The target is a bacterial cupin domain-containing protein.

Target sequence: MGLVILEELPRIVIADGINGKAVTAGTMTVMHVNLDKGAIVPEHSHYHEQVVNVIEGELELTVDGEKFSLTAGKVMVLPPNIVHSGRAKTEVRVIDVFHPVREDFAGSDFGGYSQSDAD

Starting antibody Fv, with the heavy and light chains each numbered sequentially: VH: QVQLVQSGAEVKKPGASVKLSCKASGYTFTDHIIHWVRQAPGQSLEWLGWINPYTGSAQYSQKFQDRVTITRDTSARTSYMELSSLRSGDTAVYFCARDLSRDLPRLMGYWGKGTLVTVSS VL: DIQMTQSPDSLAVSLGERATINCKSSQSLYFLFVGKNYLAWYQQKPGQPPKVLIYWASTRASGVPDRFSASGSGTDFTLTISSLQAADVAVYYCHQFFSIPYTFGQGTKVEIK

Predicted complex (target, then binder):
Amino acid sequence: MGLVILEELPRIVIADGINGKAVTAGTMTVMHVNLDKGAIVPEHSHYHEQVVNVIEGELELTVDGEKFSLTAGKVMVLPPNIVHSGRAKTEVRVIDVFHPVREDFAGSDFGGYSQSDAD
Amino acid sequence: QVQLVQSGAEVKKPGASVKLSCKASGYTFTDHIIHWVRQAPGQSLEWLGWINPYTGSAQYSQKFQDRVTITRDTSARTSYMELSSLRSGDTAVYFCARDLSRDLPRLMGYWGKGTLVTVSS
Amino acid sequence: DIQMTQSPDSLAVSLGERATINCKSSQSLYFLFVGKNYLAWYQQKPGQPPKVLIYWASTRASGVPDRFSASGSGTDFTLTISSLQAADVAVYYCHQFFSIPYTFGQGTKVEIK
């Protein structure tokens, strides 16, 4: 159990116009992401299952070639290895949840648990 | 061996349409993205769009979105690109290209020889 | 759209000498979630389609000779031919596959001096 204060976490540059803060739990990573209007999430895939939760704004998400408009109250579940990309139609705030933990984001000094793969 | 065989040269008048073909062999047609790219004489390359042959879904350069249609026929292992409302500035060699690998579907790795389209009155 | 600008437009190099081509993108091509730059280099010989040389900014494609190398990150990228051969006479393009429309630099023509 751990309280995490986002303002105390280091800011991570994800891409041009995209910044975030990573919260690493025992089996998942939660990214709090801000996208500038017009910012591009380039096409990619990863073995992590991902849940994209748009909190503010409009994110156009392309999933395996199909476009979806995500706004507050819409949630996209991305299966492992599915190809996806995105475009911020407005300024966007999104919460991304990954399972399992994104080890490549483990450069964060703070999270809800100790940084350990032995758990 | 991956091979993309493109249709022959075309001569068209302004205002016409052209439909080019790209027949694929040497791999599973539906497993790989096909891109279409053009090159005007003495100019750089210009990306037109891609198609996912499995779903039939395509994406286009915004510049061409109103005039370009990319399709495929899976039984013929062929992709088609149709460009409408032709003008002299559309004179170019039109290439089809397969993605480099399934892990890099947006990177063009295997190219056809191209089809010259000439637009003149 | 992401603009790709190459320098120089043309380059004359003696056989066996080094050729260097620079490419600048109008925005960063780096993406943390992949940890790579969405930048490729293509070679196009007269009368032929382009051929990919380098992808992910620095990875040589299969079958590309070791004399071709590339580096760079973010917005600034470089292609180097360490010892120019006659077969290397071509136009070279940098290319971004970060976002549609995928764009190319204007090309750099490499000739033998």

All structures and outcomes here are computed rather than measured, so the effects on binding, however plausible, remain predictions.

The first variant, light F33→L in CDR-L1, scores below the starting design. The phenylalanine rests against a hydrophobic patch formed by target I14, M31, F98 and F105, and makes a hydrogen bond to target R102 through the backbone. Leucine keeps that bond and the contact with F105 but loses the rest of the patch. It is similarly nonpolar, so the likely shortfall is in the reach and flat surface that a ring provides. The starting sequence remains the working design.

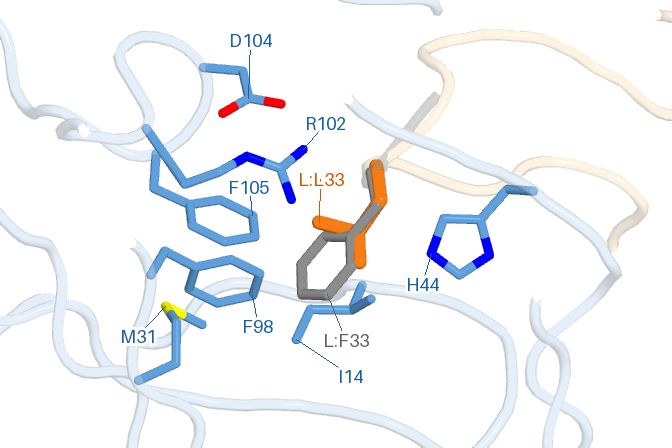
Light F33→L beside target I14, M31, F98, R102 and F105, with the old side chain in gray, the new one in orange and target residues in blue. Here and below, any dashes link polar atoms that lie close in one sampled model; the discussion ignores those that don't recur across predictions.

Heavy R106→G, in CDR-H3, has a positive predicted effect. The arginine lies against target E43 and forms a salt bridge with it, whereas glycine makes no lasting contact with the target. The contacts therefore do not explain the gain. Possibly the long side chain costs more to hold in place than its salt bridge returns, or glycine lets the loop settle more comfortably. This variant becomes the working design.

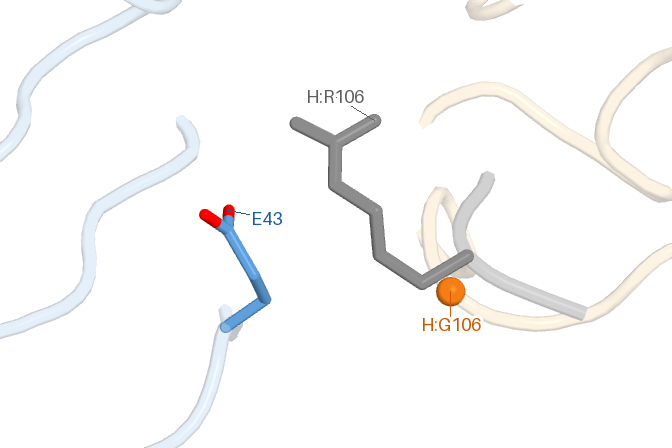
Heavy R106→G, shown with target E43.

Light F31→Y together with light G35→A, both in CDR-L1, scores below the working design. Light F31 sits among target I14, V41, P42 and H44, and tyrosine retains these neighbors while adding target A15. Position 35 has no persistent contact as either glycine or alanine. The added hydroxyl may be poorly accommodated in a largely nonpolar site, or alanine may restrict the loop, but the two effects cannot be separated. Neither change is kept.

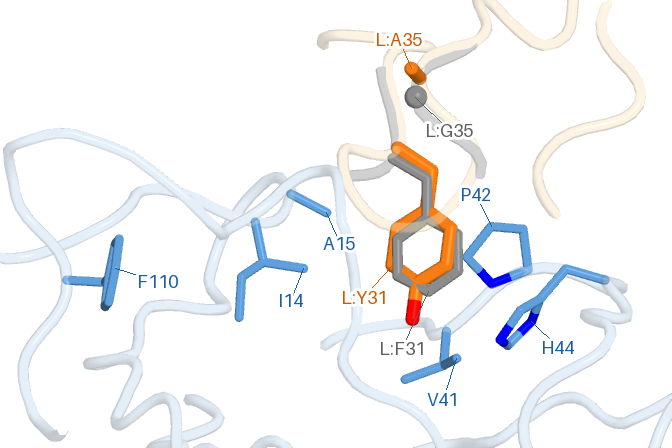
Light F31→Y and G35→A, with target I14, A15, V41, P42 and H44.

For heavy W50→F combined with light F31→V, the predicted effect is strongly negative. In the working design, heavy W50 in CDR-H2 leans on target E43, while light F31 fills the space between target I14 and the V41–H44 stretch. The variant cannot be placed on the target with confidence, leaving no new contacts to compare. Both changes shrink an interface side chain, and either could be responsible. The pair is discarded.

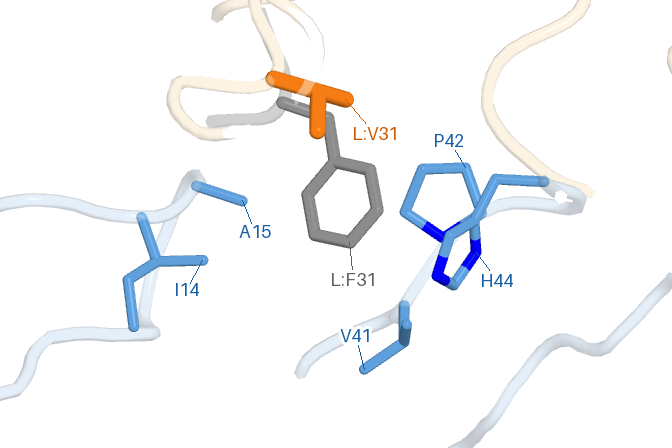
Light F31→V, laid onto the earlier design's pose, with target I14, A15, V41, P42 and H44.

A variant carrying heavy S57→Y and light F31→Y scores below the working design. In CDR-H2, heavy S57 gives up a hydrogen bond to the backbone of target G65, and its replacement lies against target G65 and E66. Light Y31 again adds target A15 to the original contacts. Elsewhere, heavy Q59 meets target K67 and heavy P105 meets target V83, but light Q27 leaves target D16 and light F33 leaves target F98. Both variants containing light Y31 fare worse, which casts suspicion on the hydroxyl without isolating it. The working design is unchanged.

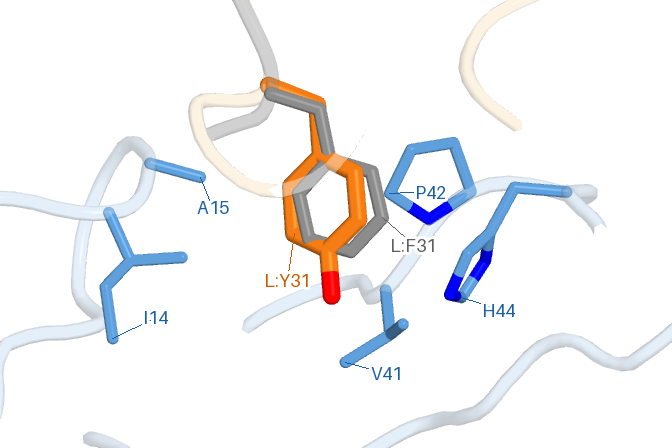
Light F31→Y among target I14, A15, V41, P42 and H44.

Light Y30→M with light F33→E scores far below the working design. Light Y30 only grazes target I14 and A15; methionine instead contacts target Q115, and neighboring light L32 picks up target Y113. Glutamate at position 33 keeps the backbone hydrogen bond to target R102 and the contact with target F105. It also lies against R102, forms a salt bridge with it and hydrogen-bonds to target H44, but loses target I14, M31 and F98. These polar gains probably cannot replace the ring's hydrophobic packing, although the methionine may share the blame. Both changes are dropped.

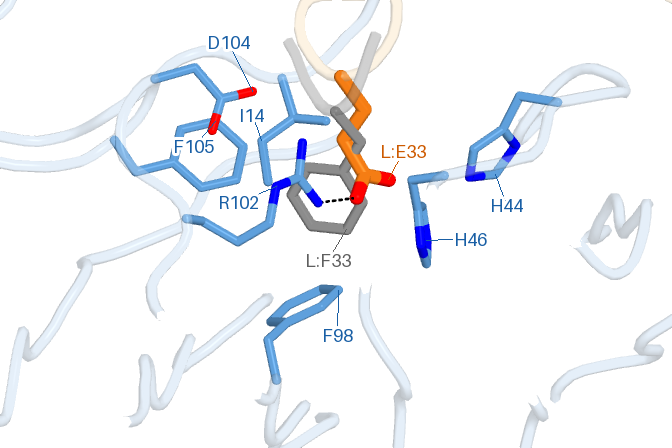
Light F33→E, with target I14, H44, F98, R102 and F105.

In CDR-L3, light S99→L has a large negative predicted effect. Serine sits against target I40, and with leucine no reliable model of the complex emerges. Pairing leucine with isoleucine is chemically attractive, but it requires room, and the result suggests that there is too little here for a bulky side chain. Serine stays.

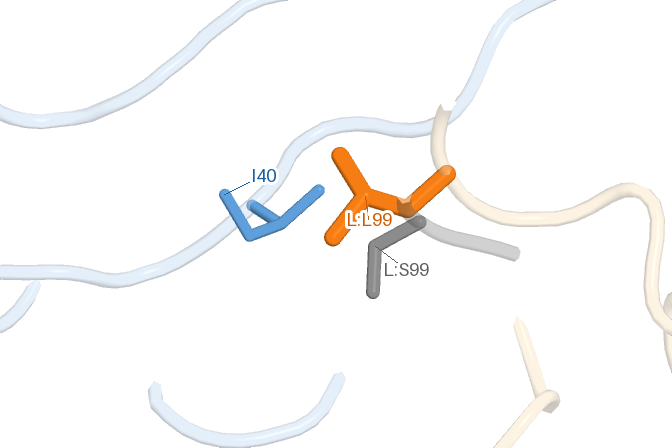
Light S99→L next to target I40.

Light F31→T, made alone, scores far below the working design. The phenylalanine links target I14 with V41, P42 and H44, and the threonine variant has no dependable binding pose. A short, branched, partly polar side chain presumably cannot span this site. The result shows that losing the ring can by itself account for a large drop, consistent with the earlier variant containing valine here. Light F31 is retained.

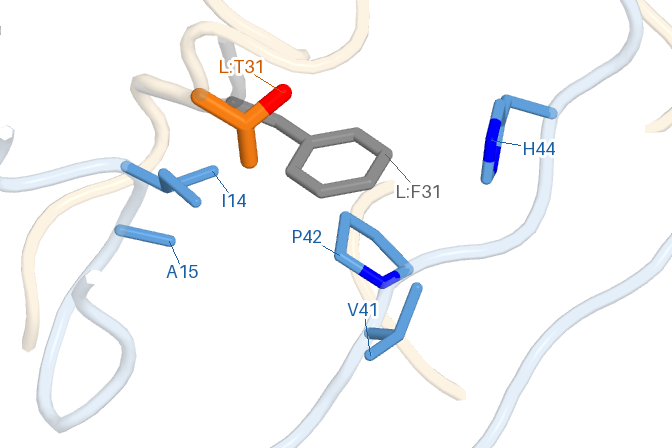
Light F31→T, with target I14, A15, V41, P42 and H44.

The variant light Y38→L scores about level with the working design. This CDR-L1 tyrosine rests on target P42 and hydrogen-bonds to the backbone of target E43; leucine keeps only the proline contact. The pose also shifts. Heavy N52 and T55 gain hydrogen bonds to target D64, with T55 also lying against it, while light F31 and F33 lose target I14 and light Q27 loses target D16. The tyrosine's hydrogen bond thus appears dispensable when nonpolar contact with P42 survives, though the new heavy-chain contacts may be compensating. The change is not adopted.

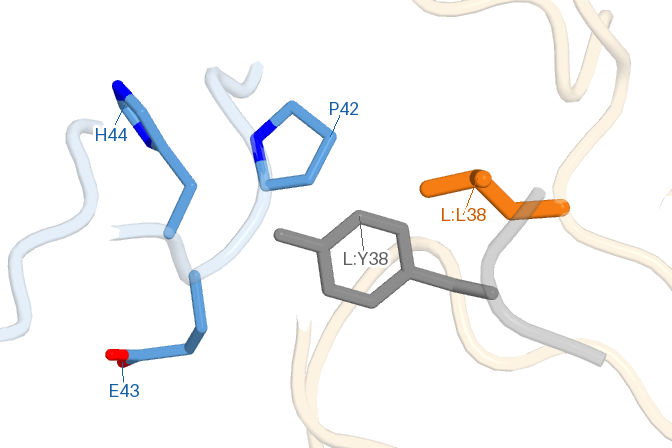
Light Y38→L beside target P42, E43 and H44.

With light Y38→E, the predicted effect is strongly negative. The complex can no longer be modelled confidently, so what replaces the tyrosine's contacts with target P42 and E43 is unknown. Glutamate offers little nonpolar surface to the proline and would bring a negative charge close to E43. Either feature could explain why it fares so much worse than leucine. The working design keeps its tyrosine.

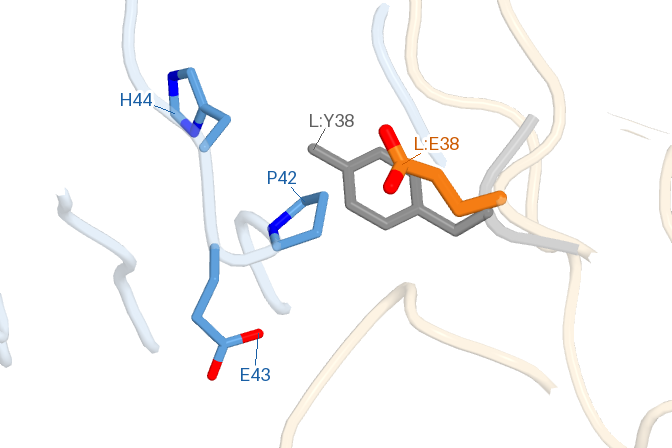
Light Y38→E beside target P42, E43 and H44.

Heavy Y54→K, in CDR-H2, scores above the working design. The tyrosine has no stable contact with the target, whereas lysine just reaches target D64, and heavy P105 in CDR-H3 gains a contact with target V83. No salt bridge is seen, but a positive charge near the aspartate could provide a longer-range attraction. The change is carried forward, joining heavy G106 in the working design.

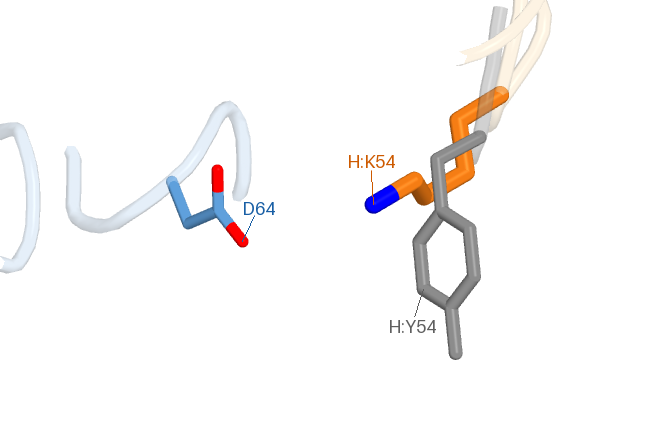
Heavy Y54→K near target D64.

Two adjacent CDR-H3 changes, heavy R102→Y and heavy D103→Y, together score far below the working design. Before and after, position 102 only brushes target V83 and position 103 only brushes target S45, so the contacts offer no explanation. Replacing two charged residues with bulky rings might disturb the loop's shape or expose hydrophobic surface that finds no partner. Neither tyrosine is kept.

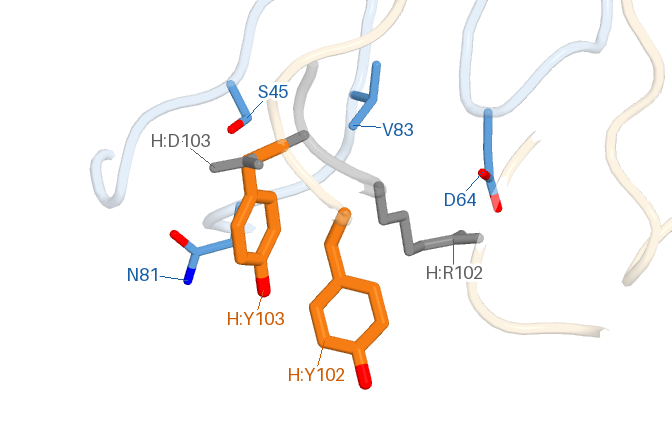
Heavy R102→Y and D103→Y, with target S45, D64, N81 and V83.

The predicted effect of heavy N52→K in CDR-H2 is roughly neutral. Asparagine is in marginal contact with target D64 and G65, and lysine forms a salt bridge with D64, while heavy P105 loses target V83. The gain and loss may cancel, or a second lysine may add little with heavy K54 already near the same aspartate. The working design remains as it was.

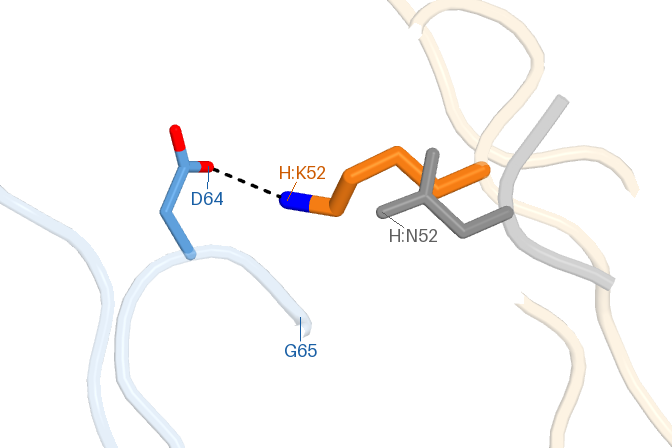
Heavy N52→K, with target D64 and G65.

Light F33→T scores below the working design. The ring's packing against target I14, M31, F98 and F105 and the backbone hydrogen bond to target R102 give way to glancing contacts with target I14, H44, R102, D104 and F105. Light Q27 also loses target D16. Like leucine and glutamate, threonine fails to reach M31 and F98, supporting the inference that this patch needs a large aromatic side chain. Phenylalanine is retained.

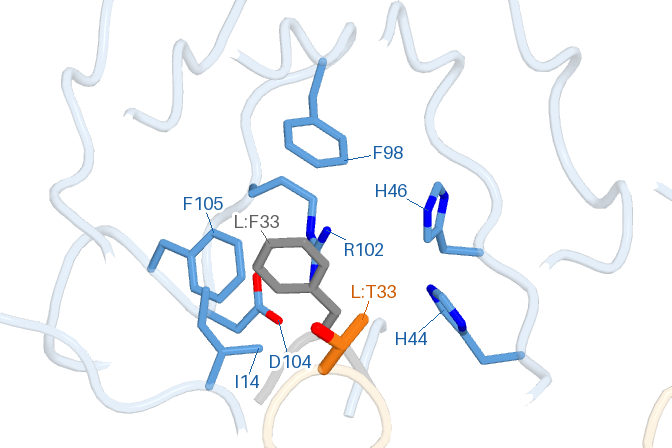
Light F33→T, with target I14, H44, F98, R102, D104 and F105.

Combining heavy W50→R with heavy R102→K gives a positive predicted effect. At position 50, tryptophan's packing against target E43 is replaced by a salt bridge to the same residue. At heavy position 102, the faint contact with target V83 disappears, and heavy P105 loses V83 as well. The salt bridge is the more evident candidate for the gain, though neither change is tested alone. Since removing heavy R106 and its bridge to E43 was also favorable, the placement of the charge may matter as much as its presence. Both changes enter the working design.

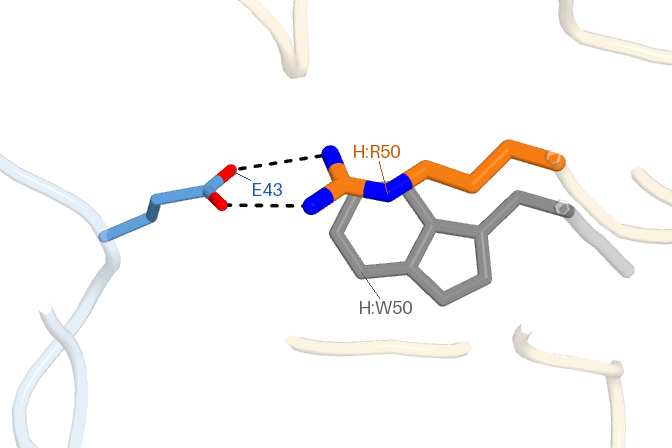
Heavy W50→R facing target E43.

Light L32→V paired with light Y38→S scores far below the working design. Light L32 nestles against target I12, I14 and F105 and makes a backbone-to-backbone hydrogen bond with I14, while light Y38 engages target P42 and E43. The variant yields no trustworthy pose. Valine shortens one hydrophobic contact point, and serine removes the nonpolar bulk that tyrosine or leucine offers the proline. Either loss, or both, could be responsible, and the changes are set aside.

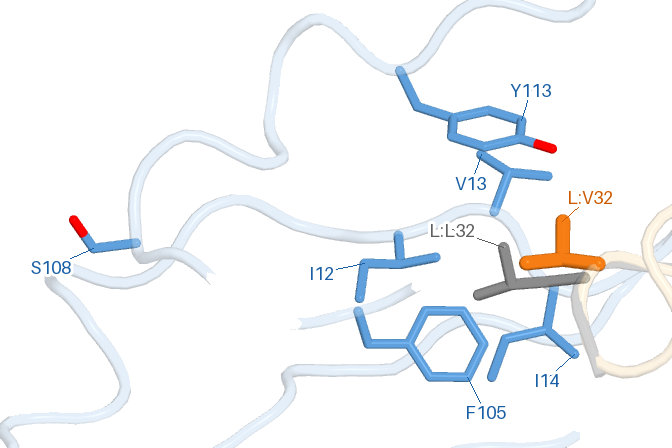
Light L32→V, with target I12, V13, I14, F105 and Y113.

Light S99→A scores essentially the same as the working design. Alanine touches target I40 as serine does, and heavy S57 gains a hydrogen bond to the backbone of target G65. Taken with the leucine result, this suggests that small size matters here and the hydroxyl does not. The change is not carried forward.

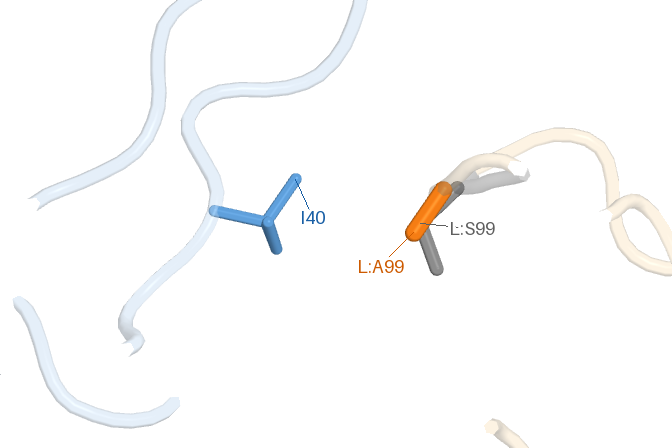
Light S99→A next to target I40.

The best design overall carries heavy W50→R, Y54→K, R102→K and R106→G, with the light chain unaltered. It scores far above the starting design, and its interface is predicted with confidence.

Final sequence: VH: QVQLVQSGAEVKKPGASVKLSCKASGYTFTDHIIHWVRQAPGQSLEWLGRINPKTGSAQYSQKFQDRVTITRDTSARTSYMELSSLRSGDTAVYFCARDLSKDLPGLMGYWGKGTLVTVSS VL: DIQMTQSPDSLAVSLGERATINCKSSQSLYFLFVGKNYLAWYQQKPGQPPKVLIYWASTRASGVPDRFSASGSGTDFTLTISSLQAADVAVYYCHQFFSIPYTFGQGTKVEIK

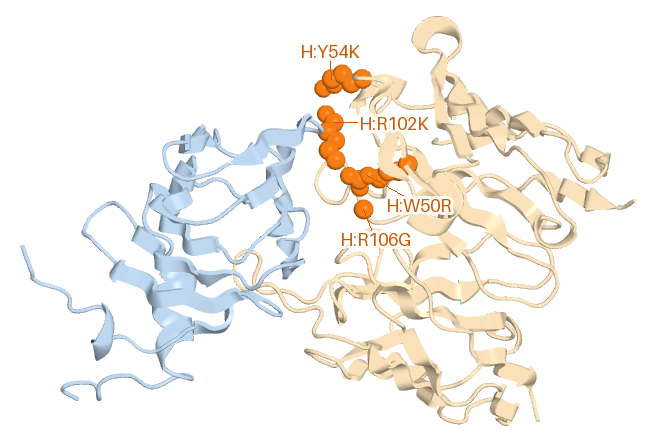
The final complex, with the target in pale blue, the antibody in pale orange and side chains that differ from the start as orange spheres.

For this target, the predictions favor a largely hydrophobic interface carried by CDR-L1. Phenylalanine is preferred at light 31, between target I14 and V41, P42 and H44, and at light 33, against target I14, M31, F98 and F105. Between them, light L32 covers target I12, I14 and F105 and pairs with the backbone of I14, although its own importance is not isolated. Light 38 needs a sizeable side chain with nonpolar surface over target P42, either tyrosine or leucine. Light F98 also lies on target I40 and P42, and light 99 should stay as small as serine or alanine.

On the heavy chain, the predictions favor positive charge in CDR-H2 facing the target's acidic residues: lysine at 54 near D64 and, with the caveat that it arrives alongside heavy K102, arginine at 50 against E43. Glycine is preferred to arginine at heavy 106, so a salt bridge is not in itself a predicted gain. The changes to avoid are smaller or polar replacements for the CDR-L1 phenylalanines, an acid at light 38, bulk at light 99, and paired tyrosines at heavy 102 and 103.